# Mutating a minibinder against an antibiotic biosynthesis monooxygenase

The target is an antibiotic biosynthesis monooxygenase from Acetobacteraceae, possibly one domain of the full protein: MFTIVRKFRLTRGAAEEVARRVQEGFVPLLRELPGFRGYYLFDGGPDVLVSIRIFDTADEALASNETAANWIRDNILEFVKGMPEVMAGDVLVTASSLP

The starting design is an 83-residue minibinder: MEKVLKLKSGDLTLIIKITEGEEGKSIVELEVLDSNGKTLSKEPYAYDKETGNFTVEEFKDYLREHYSDLTEEQLEEVEELFN

A model of the two together, with the target as the first chain:
């Protein structure tokens, strides 16, 4: 499994609207991608959102970047400030107690 | 319209491509190759010159931090790519 993490700085007050658009528009696209395992978008502080995408393989995760970039360009770019910070790597440990 | 710039940073090759889309919105792609020409990473960034979602200077600062062998002359070539 492979994980991509992106930290987004946003225009003031935009986090709720961005999260809504992600839930309604981006998540359905992710569900159709090969190897998709999970997605989290969490509150990273004042006007900061952090996204986590998880895929079966590194190649599938990296291929998802094009889908994400196109969607961001077309749907939320007006709210994004600065360069997104990106981290990516192999998952070394997994654990879950979620239903 | 696409614009492409190729830079050397030590043993790495950086390929920076800007693909212009509709309404002044672009994709800026940074691809990094090792000395054998193998792709180490390929990161597309959504970019909008009009809204200033990030600036050319912010992108240059990112490159300085991650690819310290780049010269200021090479970074000026990067700035020219965004013109």
């Amino acid at each position: 499994m492979f994980t991509i993490v992106r930290k987004f700085r946003l225009t003031r007050g935009a986090a709720e609207e961005v999260a809504r658009r992600v839930q309604e528009g981006f998540v359905p696209l992710l569900r159709e991608l090969p190897g998709f395992r999970g997605y989290y978008l969490f509150d990273g502080g004042p006007d900061v959102l952090v996204s986590i995408r998880i895929f079966d393989t590194a190649d599938e995760a990296l291929a998802s970047n094009e889908t994400a970039a196109n969607w961001i360009r077309d749907n939320i770019l007006e709210f994004v400030k600065g360069m997104p910070e990106v981290m990516a790597g192999d998952v070394l440990v997994t654990a879950s107690s979620l239903p | 319209m696409e614009k492409v710039l190729k830079l050397k940073s030590g043993d790495l090759t950086l390929i920076i491509k800007i693909t212009e889309g509709e309404e002044g919105k672009s994709i800026v792609e940074l691809e990094v190759l090792d000395s054998n020409g193998k792709t180490l990473s390929k990161e597309p960034y959504a970019y909008d010159k009009e809204t200033g979602n990030f600036t050319v200077e912010e992108f240059k600062d990112y490159l300085r931090e991650h690819y310290s062998d780049l010269t200021e002359e090479q970074l000026e070539e990067v700035e020219e790519l965004f013109n």

The site on the target includes a helical stretch (L62, N65, E66, A69, N70, I72, R73 and L77), the following loop (V80 through P84), and the strand residues R6 and V86. All structures and binding outcomes here are computed, and none is measured.

The binder meets the target's helical stretch with K25 and I27 on its third strand and E43, P44, A46 and D48 on its fourth. Its E43 also forms a salt bridge with target R6. Binder N53 makes a backbone hydrogen bond to target G82, while the binder's aromatic Y45, F54, F59 and Y62 gather around target M83.

Each variant is built from and compared with the best design so far, which I call the reference.

## D48L/N53W

Under D48L/N53W, binding to the target is predicted to be worse. Both original residues lean on target L77, and binder N53 also supplies the backbone bond to target G82. The variant has no reliable pose, so its new contacts are unknown. Greasier side chains might seem suited to a leucine, but tryptophan could crowd the loop that makes this bond.

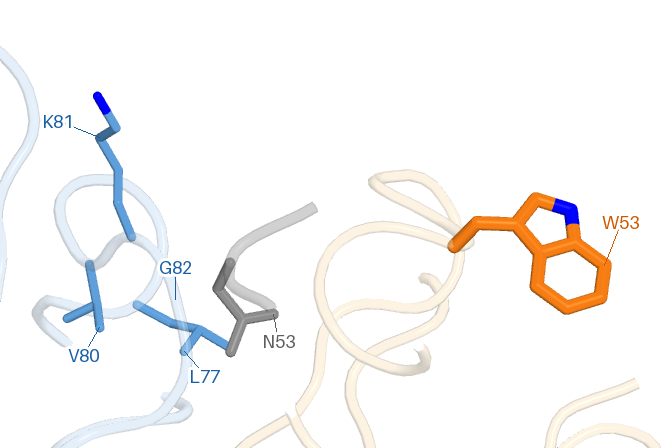
N53W laid onto the earlier pose near target L77 and G82, with the old side chain in gray, the new one in orange and target residues in blue. These views use one predicted model apiece and draw its polar contacts as dashes; a bond that most other predictions lack is treated as absent in the text.

## P44Q/A46V

Per the model, binding after P44Q/A46V moves downward relative to the reference. Binder position 44 keeps target N65 but trades A69 for E66. Position 46 keeps target R73 and L77 while trading I72 for A69. Elsewhere, binder K42 gains a backbone hydrogen bond to target N65, and binder Y45 reaches target P84. These additions do not make a better design, and the contacts leave the reason unclear.

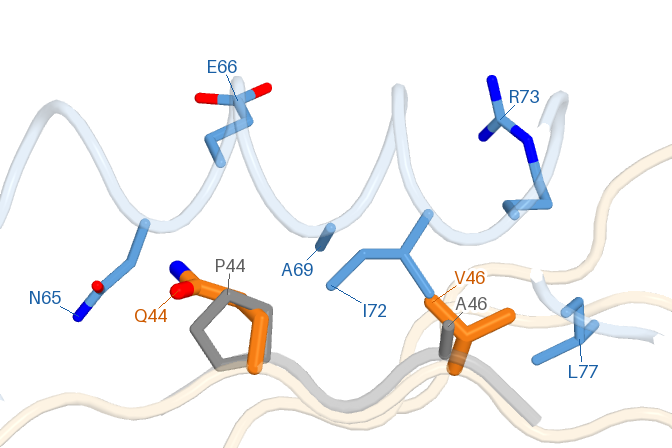
A46V and P44Q beside target N65, E66, A69, I72, R73 and L77.

## P44E/F54R

The way I see it, P44E/F54R is a large predicted loss for binding. Binder P44 originally rests on target N65 and A69, and binder F54 on target G82 and M83. With both replaced by charged residues, the binder cannot be placed with confidence. Glutamate may be repelled by target E66, and arginine is probably a poor substitute for a ring against methionine.

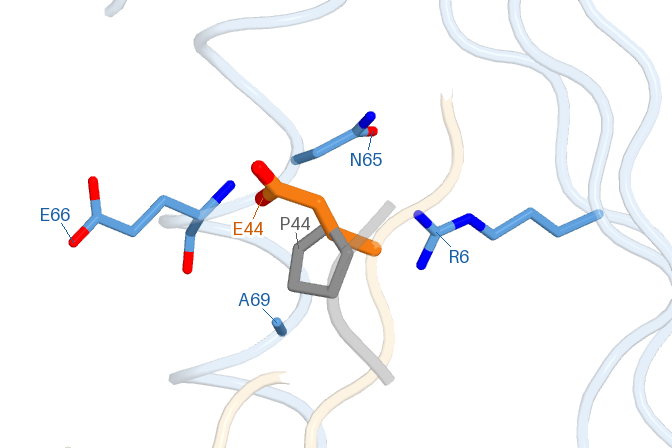
P44E with target R6, N65, E66 and A69.

## I27K/N53T/E58D

With I27K/N53T/E58D, predicted binding is worse, and the pose is uncertain. Lysine puts a positive charge where binder I27 lies against target A69 and R73, which may repel that arginine. Branched threonine could also alter the loop where binder N53 bonds to target G82. Binder E58 only grazes target G82 and M83, so shortening it removes little direct contact.

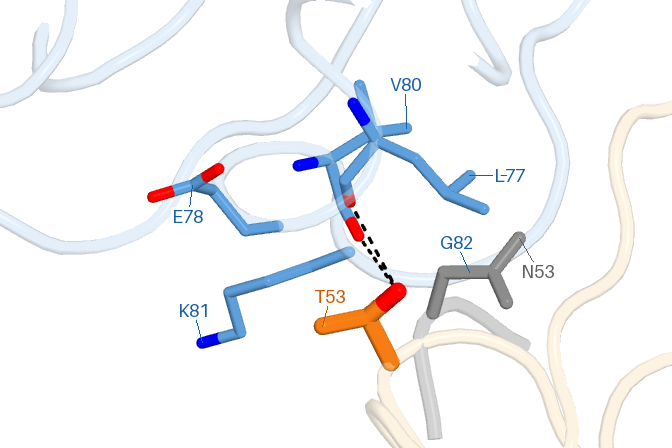
N53T next to target L77, V80, K81 and G82.

## E58L/Y62D

Modelled binding falls far below the reference after E58L/Y62D. No dependable pose emerges. Binder Y62 is one of the rings around target M83, and aspartate replaces its broad surface with a small, charged group. That seems a likelier cause than the change at peripheral E58, though the two are not tested separately.

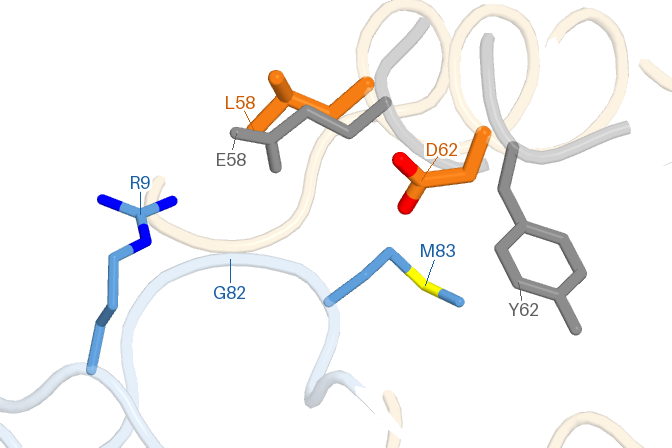
Y62D and E58L laid onto the earlier pose, with target R9, G82 and M83.

## S26D/K42R

I read S26D/K42R as a predicted gain for binding. Binder position 26 goes from brushing target R73 to making no lasting contact, so there is no sign of a new salt bridge. Position 42 goes from slight contact with target N65 to a backbone hydrogen bond with it, and binder Y45 picks up target P84.

Arginine may help the fourth strand settle against the helix. The same contacts appear with lysine in P44Q/A46V, however, so they cannot be the whole explanation. Both mutations carry forward into the new reference.

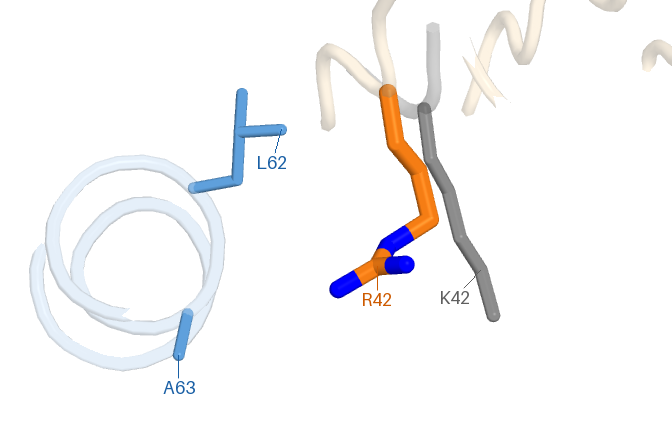
K42R beside target L62 and A63.

## L40I/R42K/E58D

Under L40I/R42K/E58D, binding is expected to be worse. Returning binder position 42 to lysine reduces the hydrogen bond with target N65 to a glancing contact. Position 40 stays off the interface, and D58 skims target G82 but no longer M83. The result fits a useful role for R42, although the other mutations may share the blame.

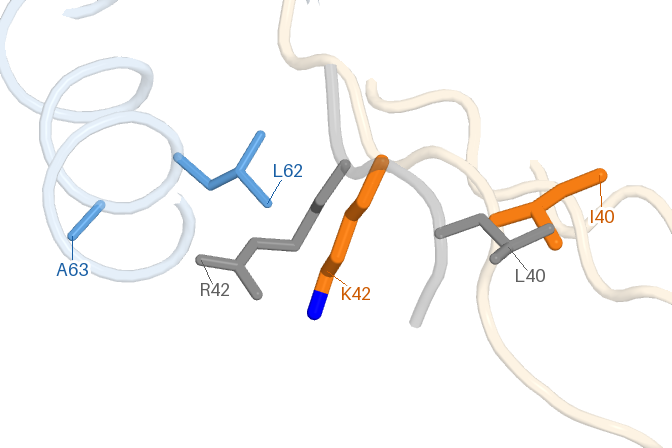
R42K and L40I with target L62 and A63.

## E23D/P44Y

Per the model, E23D/P44Y moves binding downward. Binder position 23 has no stable target contact before or after. At position 44, tyrosine leaves target N65, keeps A69, and both leans on and hydrogen bonds to R73.

The pose shifts, and binder R42 gains a salt bridge with target E66. Meanwhile, binder K25 and A46 lose target R73, and binder I27 loses target A69. The new polar bonds apparently fail to repay the lost packing.

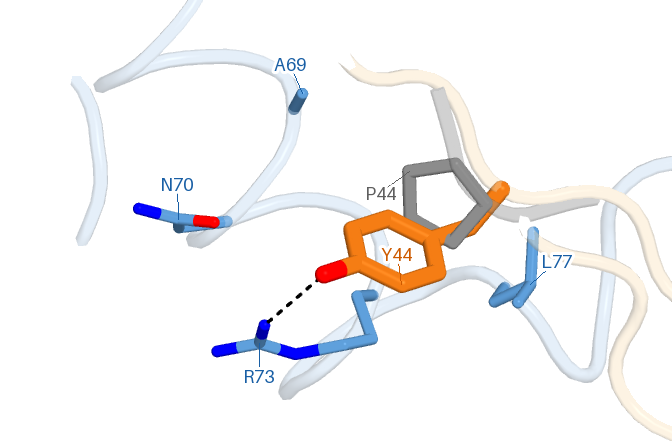
P44Y near target A69, N70, R73 and L77, with the old binder laid onto the new pose.

## K25Q/F54V

To my eye, K25Q/F54V is a major loss for predicted binding. The model finds no convincing placement. Glutamine shortens the binder side chain lying along target R73, and valine removes the ring that covers target G82 and M83. Valine is still hydrophobic, but it may be too short to span that surface.

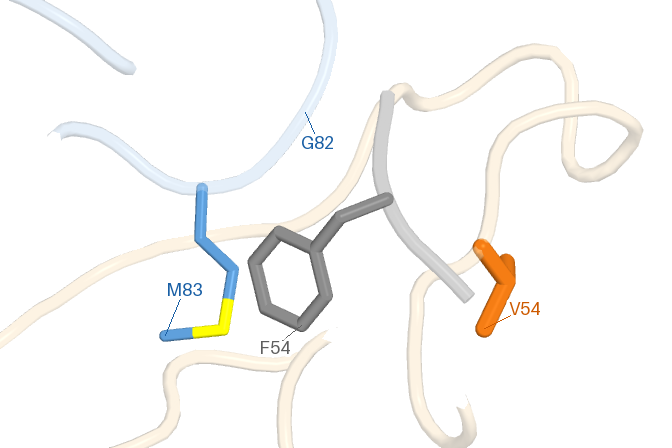
F54V laid onto the earlier pose beside target G82 and M83.

## Y47H/F54N/E58D

With Y47H/F54N/E58D, predicted binding is far worse. The binder adopts a different pose, in which N54 hydrogen bonds to the backbone of target V80 and G82 and rests against K81. It no longer covers target M83. Binder positions 47 and 58 also lose their faint contacts. Hydrogen bonds to this loop seem a poor exchange for burying its methionine.

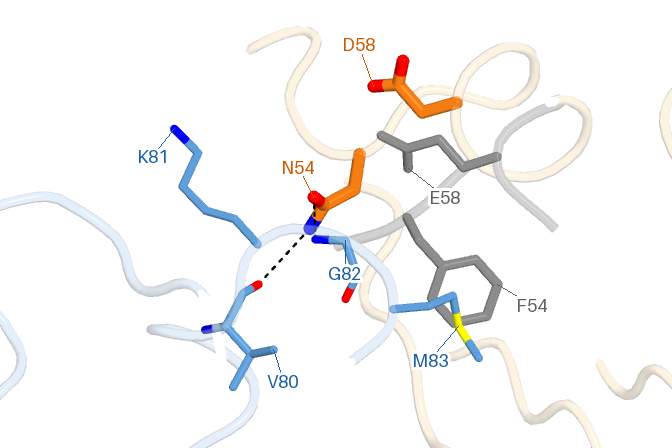
F54N and E58D with target V80, K81, G82 and M83.

## I27S/A46G/Y62F

Computed binding drops steeply from the reference after I27S/A46G/Y62F. Serine at binder position 27 loses target A69 and R73. Glycine at 46 loses target R73 and only just reaches L77. Binder F62 still meets target M83, as tyrosine does. The likely problem is the nonpolar surface removed opposite the helix, compounded by glycine's tendency to loosen a strand.

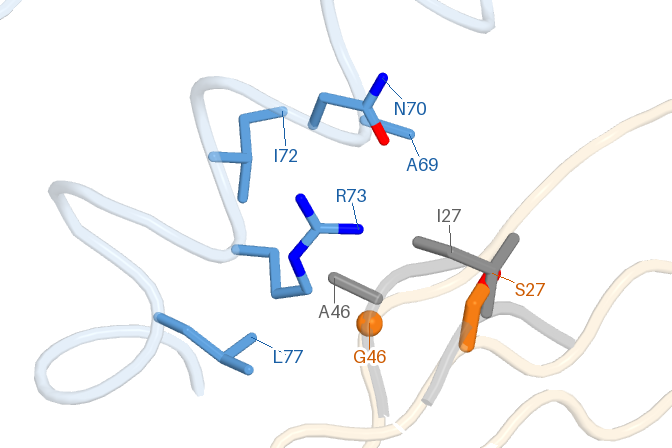
A46G and I27S facing target A69, N70, I72, R73 and L77.

## D48S/F54L/E58K

As I see it, D48S/F54L/E58K is a heavy predicted loss for binding. Serine trims the binder residue touching target L77, while leucine and lysine change the side facing target G82 and M83. The resulting pose is too uncertain to interpret. Leucine preserves hydrophobicity at position 54, but may lack the flat face that this loop seems to prefer.

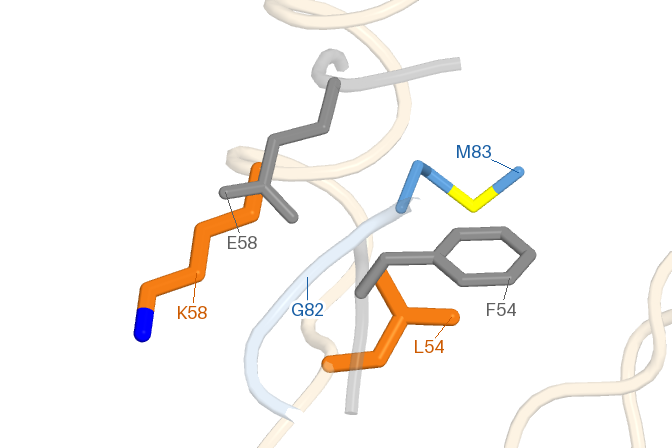
F54L and E58K beside target G82 and M83.

## K25L/A46V/F54L

Under K25L/A46V/F54L, binding is predicted to be much worse, again without a trustworthy pose. In the reference, binder K25 meets target R73, binder A46 meets target R73 and L77, and binder F54 meets target G82 and M83. All the replacements are hydrophobic, which suggests that shape matters here as well as greasiness.

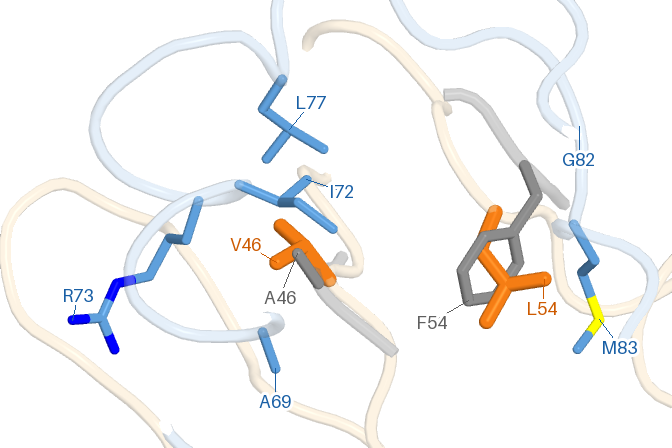
A46V and F54L laid onto the earlier pose, with target R73, L77, G82 and M83.

## R42I/F54M/E58F

Per the model, R42I/F54M/E58F sends binding sharply downward. The variant gives up the arginine at the binder position bonded to target N65, along with the F54 ring over target G82 and M83. Flexible methionine and a new ring at 58 do not appear to compensate, though the unresolved pose hides the details.

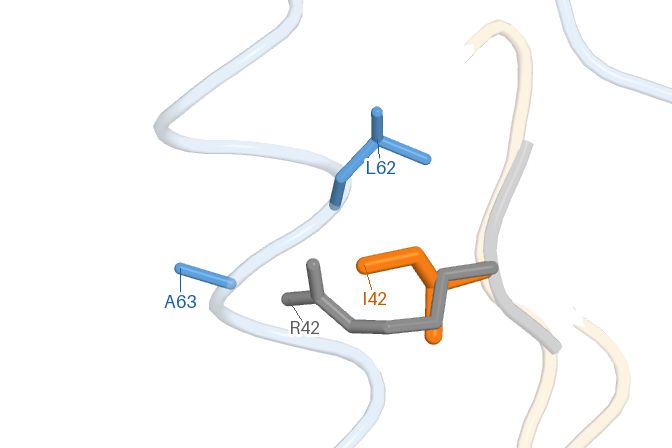
R42I near target L62 and A63.

## P44Y/G52Q/T71S

The way I see it, P44Y/G52Q/T71S is a gain for predicted binding. This time binder Y44 lies against target N65 and E66, where proline meets N65 and A69. Its ring offers a broad surface to those polar side chains. Binder positions 52 and 71 make no persistent target contact before or after.

P44Y fares worse alongside E23D, where it turns toward target R73 and the pose shifts. Its value therefore seems to depend on context, and the contacts do not reveal what Q52 or S71 contributes. All three mutations join the reference.

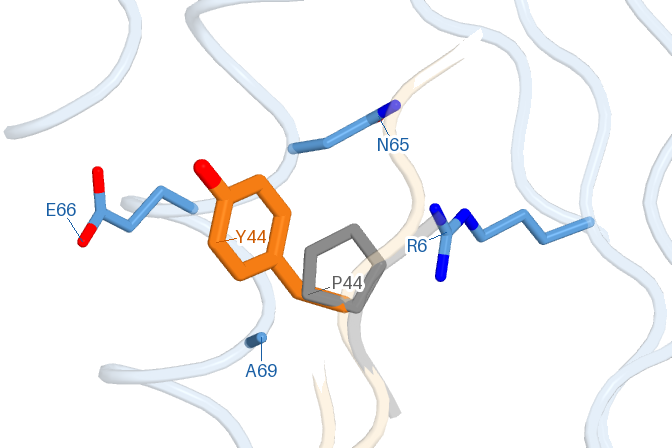
P44Y with target R6, N65, E66 and A69.

## T39V/Y45F/A46P

With T39V/Y45F/A46P, modelled binding is better. Binder A46 touches target R73 and L77 in the reference, and proline extends that to A69 and I72. Its compact ring may fill the space against the helix while stiffening the binder's backbone.

Binder F45 keeps target M83 and P84, so those contacts do not need the hydroxyl. Binder V39 newly grazes target L62, and binder Y44 adds target A69. Proline is a plausible contributor, but it is not tested alone. This variant becomes the reference.

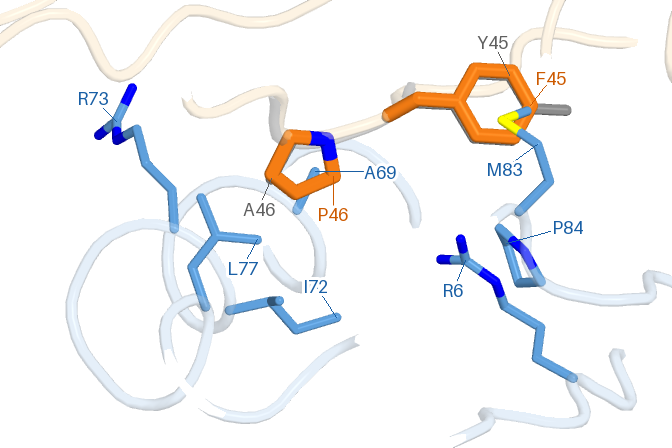
A46P and Y45F with target A69, I72, R73, L77, M83 and P84.

## Y47H/F54L/F59L

Relative to the reference, predicted binding plunges after Y47H/F54L/F59L. Binder L59 still reaches target M83, but L54 loses hold of the target's loop, and position 47 loses its light touch on target L77.

The pose shifts so that binder K25 and I27 leave target R73, with I27 also trading target A69 for L77. Binder R42 forms a salt bridge with target E66, and binder Y44 hydrogen bonds to target R73. This resembles the E23D/P44Y arrangement, and suggests that the rings around M83 help hold the whole binder in register.

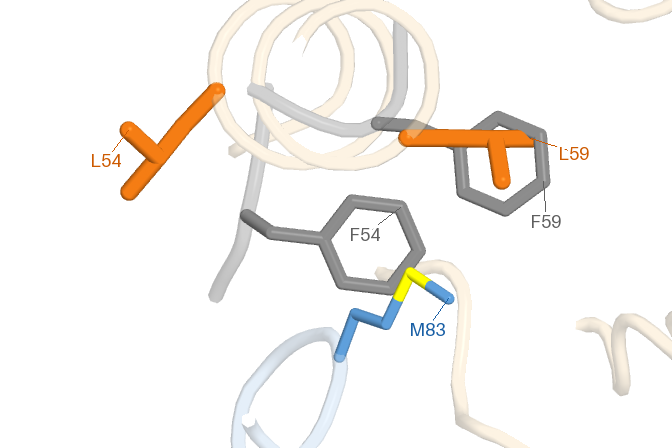
F54L and F59L around target M83, with the old binder laid onto the new pose.

## I27A/Y44S/E58D

I take I27A/Y44S/E58D to be a large loss for predicted binding. All three side chains shrink, and no clear pose survives. Binder I27 covers target A69 and R73 in the reference, while binder Y44 spans target N65, E66 and A69. Alanine and serine probably leave too much of that helix uncovered.

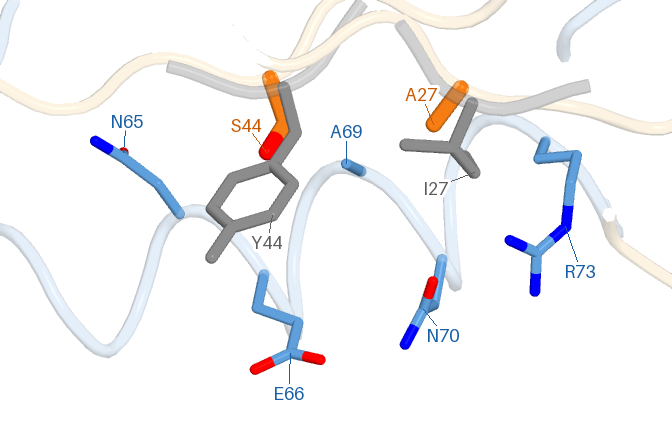
Y44S and I27A facing target N65, E66, A69, N70 and R73.

## Y44F/F45M/E58Q

Under Y44F/F45M/E58Q, computed binding is far worse. In a different pose, binder F44 leaves target N65 and E66 for R73 and L77, keeping A69. Binder M45 holds target M83 but exchanges P84 for G82, and Q58 has no lasting contact. Without its hydroxyl, the ring at 44 may prefer a greasier part of the helix, though losing the ring at 45 could also drive the move.

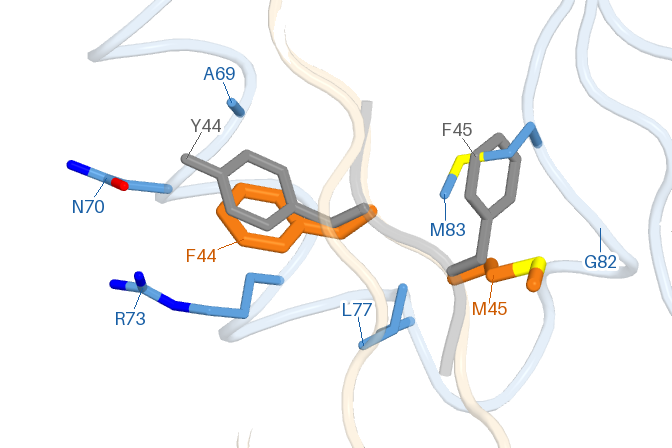
Y44F and F45M near target A69, R73, L77, G82 and M83, with the old binder laid onto the new pose.

## The final design

The best design overall carries S26D/T39V/K42R/P44Y/Y45F/A46P/G52Q/T71S. It has a confidently modelled interface and is predicted to bind far better than the start.

Its sequence is: MEKVLKLKSGDLTLIIKITEGEEGKDIVELEVLDSNGKVLSREYFPYDKETQNFTVEEFKDYLREHYSDLSEEQLEEVEELFN

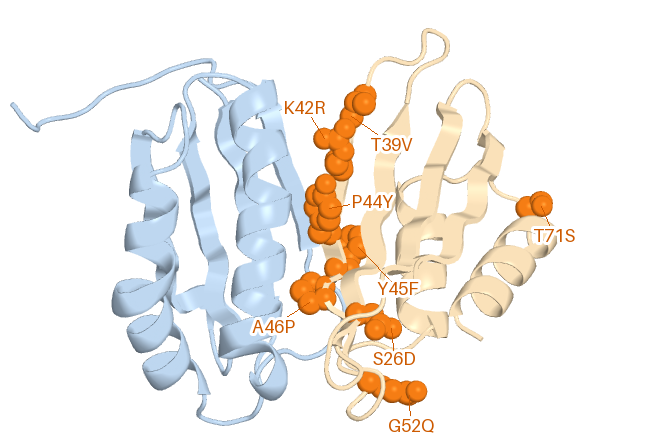
The final complex, with the target in pale blue, the binder in pale orange and side chains that differ from the start as orange spheres.

## What this target wants

The predictions favor an aromatic cluster around target M83, supplied by binder F45, F54, F59 and Y62. F54 has the strongest case: every variant replacing it fares far worse, although each carries other mutations too. Beside it, the favored designs keep N53, with its backbone bond to target G82.

Along the target's helix, the predictions favor close packing from binder K25, hydrophobic I27 and compact P46. Binder Y44 suits this surface when it lies over target N65, E66 and A69. Binder R42 extends the interface to target L62 and makes a backbone hydrogen bond to N65.

The modelled results argue against shrinking binder positions 27 and 46, putting charges in place of the rings around target M83, or treating any hydrophobic residue as a stand-in for phenylalanine. They also argue against accepting new hydrogen bonds or salt bridges at the cost of existing packing. The favored binders cover both the target's helix and its M83 loop while staying close to the starting pose.